User: The target is an archaeal DUF3303 domain-containing protein: MDMTLAFLVFYKIRALSNQEKEDAKREWEDFKAKLPSDMRIIGEYEHAWGSDYNGVFILETDNMSSFLSWWPKFRDLTRWYVTETRTITCTKA
The starting nanobody, numbered sequentially along its chain, is: QVQLVESGGGLVQAGGSLRLSCAASGSISSNYAMGWYRQAPGKQRDFLAVILSRGLPFYADSVKGRFTISRDNAKNTAYLQMNSLKVEDTAVYYCAAMDEYYMEFDYWGQGTQVTVSS

Model: All structures and binding outcomes here are computed, not measured.

User: Is the L52F variant worth pursuing for binding?

Model: Yes, it is predicted to bind better. In the binder's CDR2, L52 makes no steady contact, whereas F52 rests against target M64, on a helix, and T89, on a strand. The larger ring probably reaches nonpolar surface that leucine cannot hold. This variant becomes the reference.

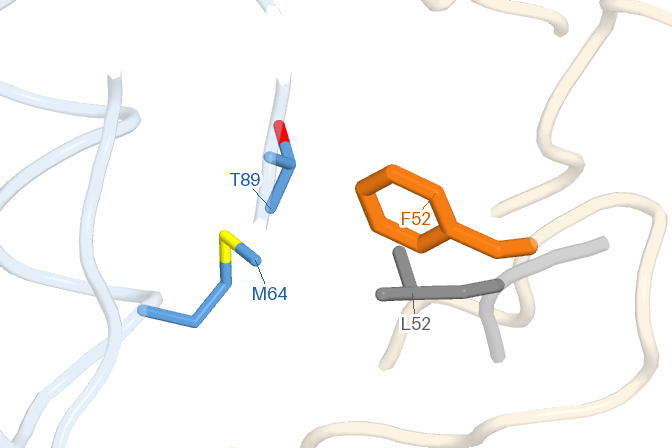
L52F beside target M64 and T89, with the old side chain gray, the new one orange and target residues blue. Only one of the repeated predictions is pictured each time, with dashes for its possible hydrogen bonds; the text goes by what most predictions agree on, which may be fewer bonds.

User: Would Y102W, in CDR3, make a stronger or a weaker candidate?

Model: Weaker, the predictions suggest. Binder Y102 lies against target T85 and hydrogen-bonds through its backbone to target W71. With tryptophan, no reliable binding pose emerges. The double ring may be too bulky here, and the reference keeps tyrosine.

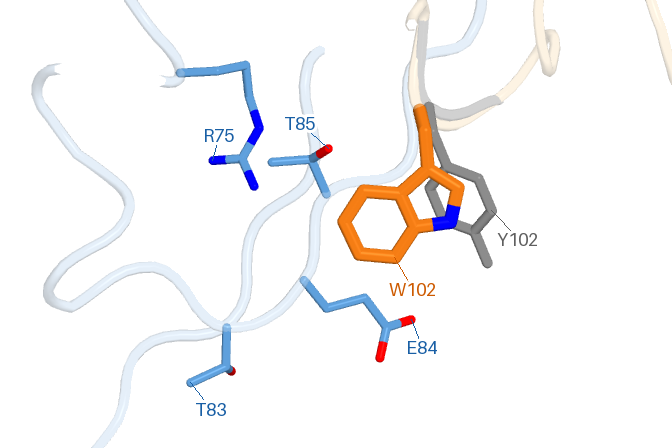
Y102W with target R75, T83, E84 and T85.

User: How would binding shift if the binder took on V50L/M103Y?

Model: It is predicted to strengthen greatly. In CDR2, V50 only grazes target M64 and L68, while the longer L50 settles against M64. In CDR3, Y103 keeps methionine's contacts with target F67, W71 and T87 and its backbone hydrogen bond to W71. It adds contacts with target F7 and L68 and a hydrogen bond to T89. Binder F105 replaces M98 against target L68, and binder E104 loses a salt bridge to target R79.

Tyrosine plausibly suits this aromatic pocket with a polar edge, though the two mutations cannot be credited separately. Both join F52 in the reference.

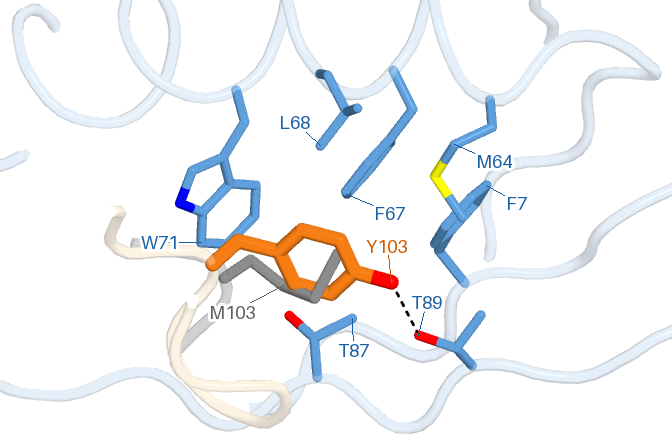
M103Y among target F7, F67, L68, W71, T87 and T89.

User: Would you keep the Y101A/Y103E variant or drop it?

Model: Drop it; predicted binding suffers badly, and the complex has no dependable pose. In the reference's CDR3, Y101 leans on target R86 and forms a backbone-to-backbone hydrogen bond with T87. Alanine removes that ring, while glutamate at 103 brings a charge to a largely nonpolar pocket. Either could be responsible.

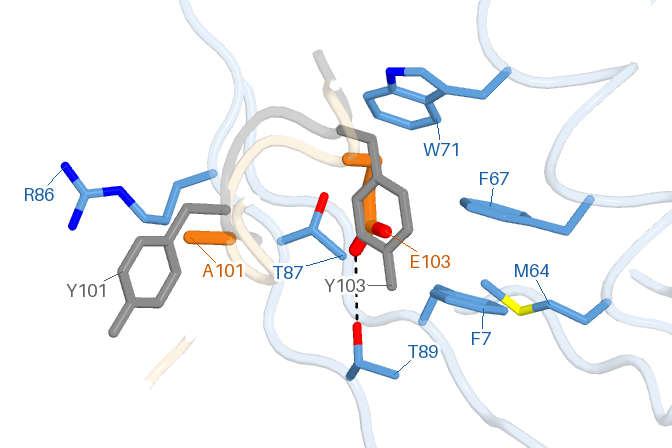
Y101A/Y103E with target F7, F67, W71, R86 and T87.

User: If Y103S/E104I were the only difference from the reference, would binding remain the same?

Model: No, it is expected to fall sharply, with no trustworthy pose. Binder E104 only brushes target R79, so it has little contact to lose. Serine retains a hydroxyl at 103 but is probably too short to fill the pocket or reach target T89, although I104 may also contribute. The reference stands.

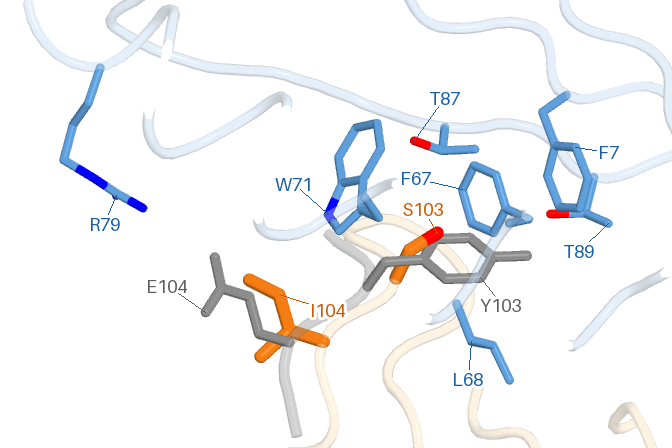
Y103S/E104I with target F7, F67, W71, R79 and T89.

User: How does Y103W/E104N change affinity for the target?

Model: It lowers predicted affinity considerably. Binder W103 touches all of tyrosine's packing partners plus target M64, but loses the hydrogen bonds to target W71 and T89. N104 has no steady contact. Gains elsewhere, including binder L50 against target L68 and binder L56 against target M3, do not rescue the variant. Extra packing may be a poor trade for those hydrogen bonds, so neither mutation is kept.

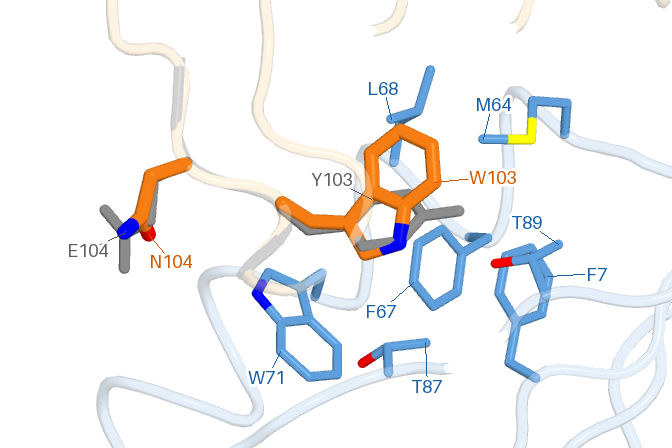
Y103W/E104N with target F7, M64, F67, W71 and T89.

User: Is Y103L/F105L, both in CDR3, worth pursuing?

Model: No, it is predicted to bind far worse. Binder L103 retains target F67, W71 and T87 and the backbone bond, but loses F7, L68 and the hydrogen bond to T89. L105 gives up phenylalanine's contact with target L68, which binder M98 picks up, and binder Y102 leaves target T85. The leucines seem too small to cover what the rings do.

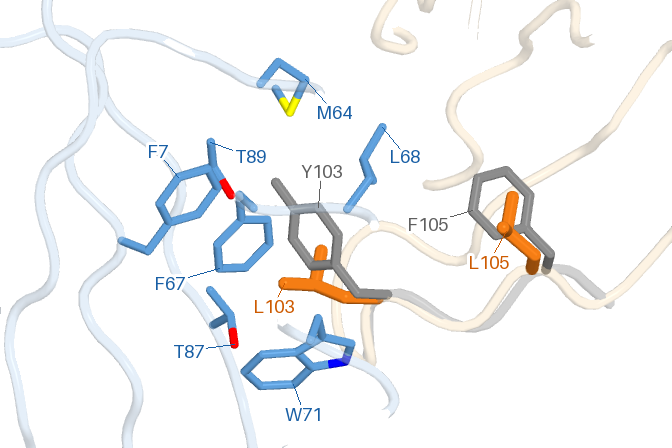
Y103L/F105L with target F7, F67, L68, W71 and T89.

User: Would L50V/Y103F be a stronger or a weaker candidate?

Model: Much weaker, it seems from the modelling, which finds no convincing pose. Phenylalanine lacks the hydroxyl for bonding to target T89, and valine shortens the side chain facing target M64. The hydroxyl may matter, but this pair cannot establish that. The reference keeps L50 and Y103.

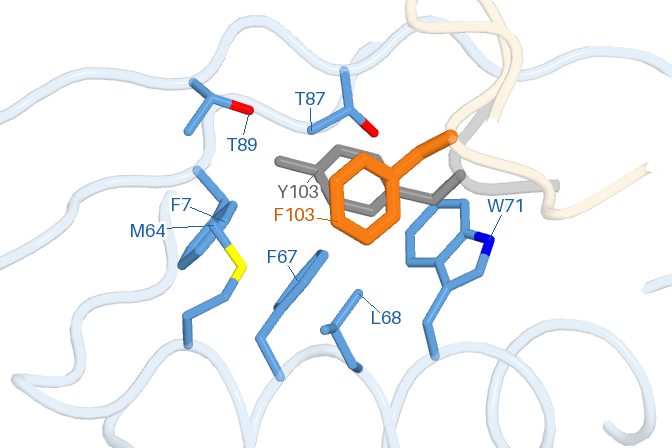
Y103F, with the variant laid onto the reference pose, among target F7, F67, W71 and T89.

User: How would binding shift with Y103G alone?

Model: It is expected to weaken drastically, and no reliable pose remains. This single mutation shows how much the predicted interface depends on binder position 103. Glycine has no side chain to set against target F7, F67, L68, W71 and T87, and it may also loosen the loop. Tyrosine stays.

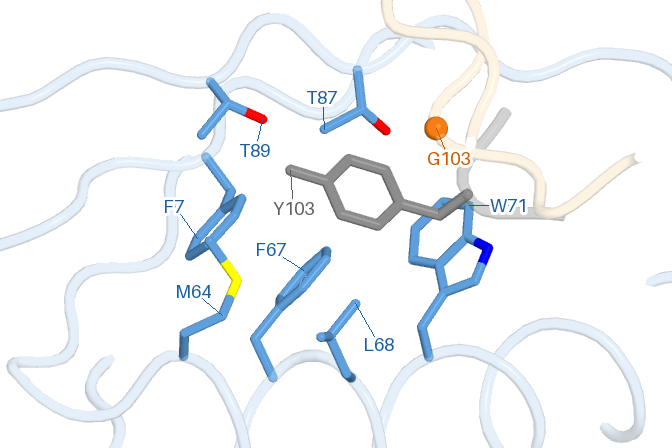
Y103G among target F7, F67, L68, W71 and T87.

User: Would you keep or drop L50V/Y103L?

Model: Drop it; computed binding is far poorer. Binder V50 still meets target M64, but L103 again misses target F7, L68 and the hydrogen bond to T89. Binder M98 also replaces F105 against target L68. The contacts point mainly to position 103, without clearing valine.

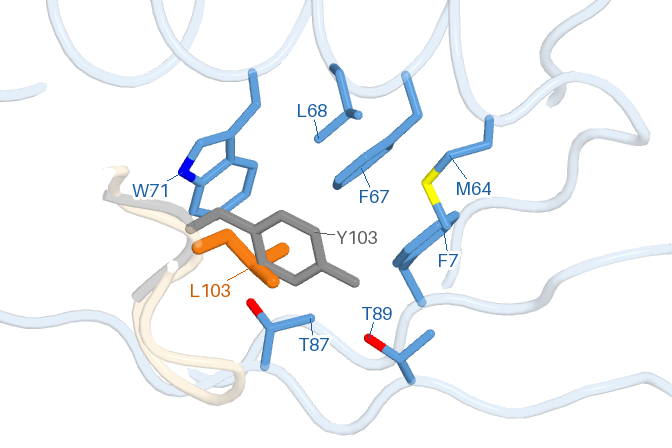
Y103L with target F7, F67, L68, W71 and T89.

User: With Y101F/Y103G, would binding remain the same?

Model: No, it is predicted to decrease steeply, without a credible pose. F101 preserves a ring that could lie on target R86, but G103 removes the side chain that fills the pocket. Since Y103G does similar damage alone, this says little about F101. Neither is carried forward.

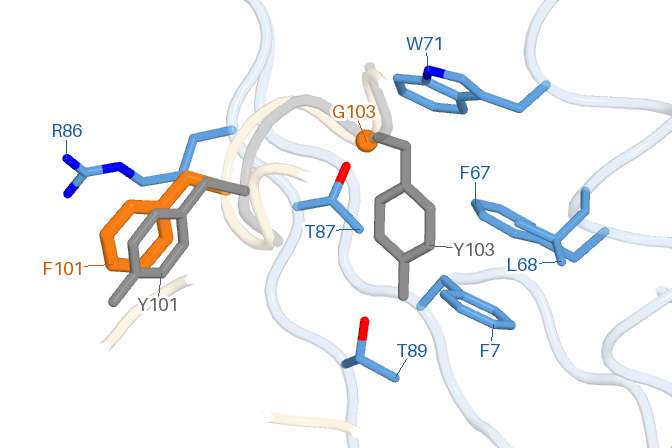
Y101F/Y103G with target F7, F67, W71, R86 and T87.

User: How does L50V/F52L change affinity?

Model: It lowers the modelled affinity a great deal, so the reference holds. Both CDR2 positions return to their starting residues while Y103 remains. V50 still contacts target M64, but L52 loses M64 and only skims target T89. Binder M98 again takes over target L68 from F105. Y103 apparently needs support from CDR2.

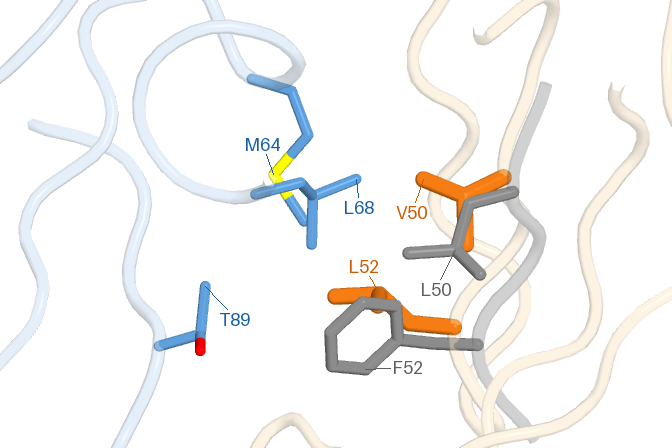
L50V/F52L with target M64, L68 and T89.

User: Is L50M/F58W worth pursuing?

Model: No, predicted binding is much worse, and the pose is uncertain. In the reference's CDR2, L50 and F58 both press on target M64, and F58 also touches target L5. A longer methionine and a wider tryptophan may crowd this patch, though their effects cannot be separated.

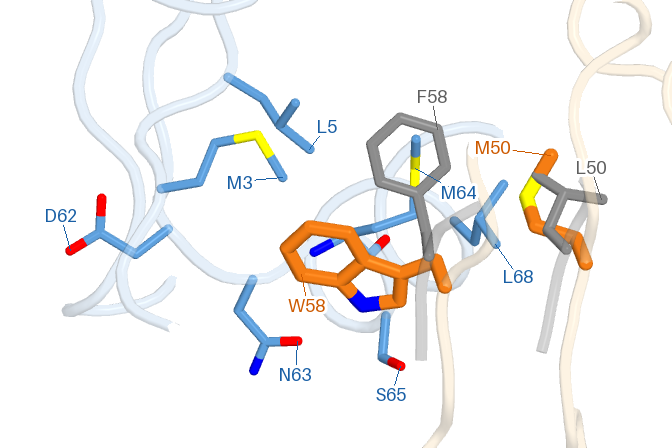
L50M/F58W with target M3, L5, M64, S65 and L68.

User: Would Y103I/F105L be a stronger or a weaker candidate?

Model: Far weaker in the predictions, so it is set aside. Like leucine, I103 holds target F67, W71 and T87 and the backbone bond, yet loses F7, L68 and the T89 hydrogen bond. L105 again has no lasting contact. Changing the branching does not appear to replace the lost rings.

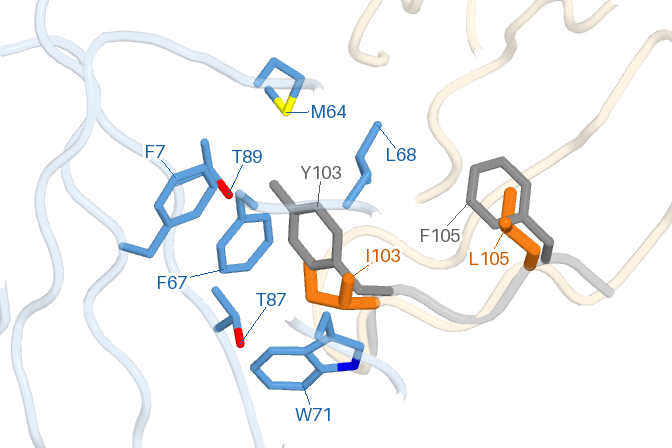
Y103I/F105L with target F7, F67, L68, W71 and T89.

User: How would binding shift with F52L alone?

Model: It is expected to weaken greatly. Binder L52 holds neither target M64 nor T89, and binder F105 loses target L68 as well. This isolates the value of F52 even with L50 and Y103 present. Its ring may help seat the wider interface, and it stays in the reference.

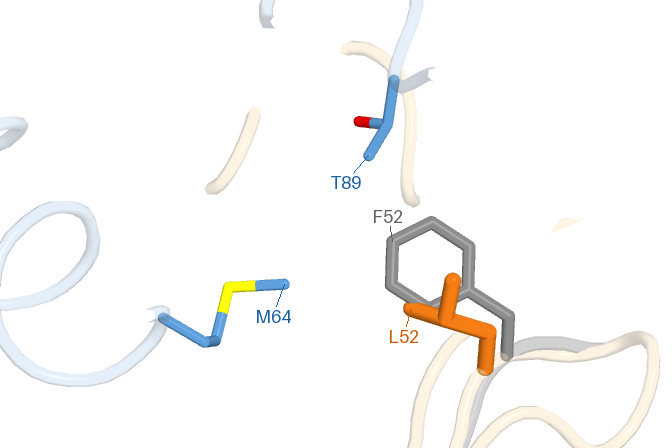
F52L beside target M64 and T89.

User: Would you keep or drop I28L/Y102L?

Model: Keep it; predicted binding improves greatly. Position 28, in the binder's CDR1, makes no steady target contact with either side chain. L102 keeps the backbone hydrogen bond to target W71 but loses tyrosine's contact with T85. These contacts do not explain the gain. A smaller residue at 102 might let CDR3 sit more comfortably, consistent with the Y102W result, but neither mutation is tested alone. This variant becomes the reference.

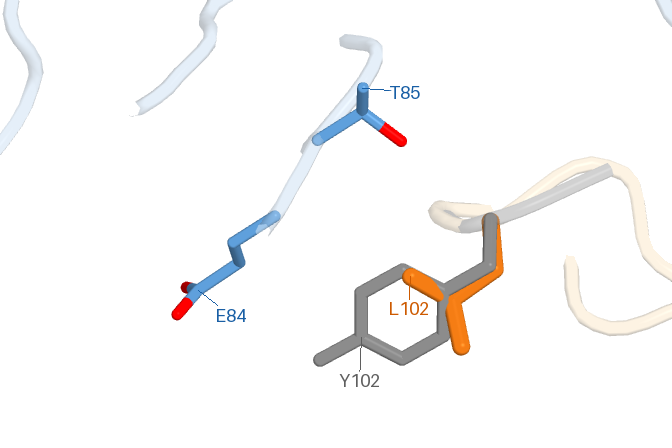
Y102L beside target E84 and T85.

User: Which design is best overall?

Model: The one carrying I28L/V50L/L52F/Y102L/M103Y, which has a confidently modelled interface and is predicted to bind far better than the start: QVQLVESGGGLVQAGGSLRLSCAASGSLSSNYAMGWYRQAPGKQRDFLALIFSRGLPFYADSVKGRFTISRDNAKNTAYLQMNSLKVEDTAVYYCAAMDEYLYEFDYWGQGTQVTVSS

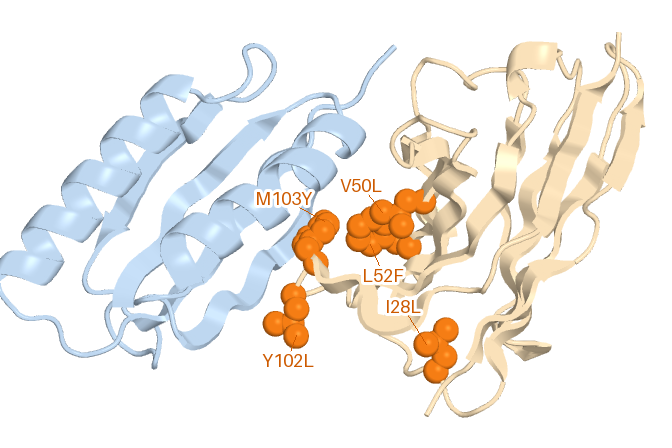
The final complex, with the target pale blue, the binder pale orange and side chains that differ from the start as orange spheres.

User: What does this target want from a binder?

Model: The predictions favor nonpolar coverage of its helix and neighboring strands, supported by hydrogen bonds. Tyrosine at binder 103 is central, packing against target F7, F67, L68, W71 and T87 and bonding to T89. Phenylalanine at binder 52 spans target M64 and T89, with binder L50 and F58 also gathered around M64.

Binder Y101 lies along target R86 and I88 and pairs its backbone with T87, while the backbone of binder L102 bonds to target W71. Binder F105 and framework F47 cover target L68, with F47 also touching S65. These supporting side chains are not individually tested.

The predictions disfavor glycine at 103, leucine at 52 and tryptophan at 102. Every other replacement of Y103 also fares much worse, as does enlarging 50 and 58 together, though that evidence comes from paired mutations. The favored side chains fit their sites, and added bulk alone is no assurance of better predicted binding.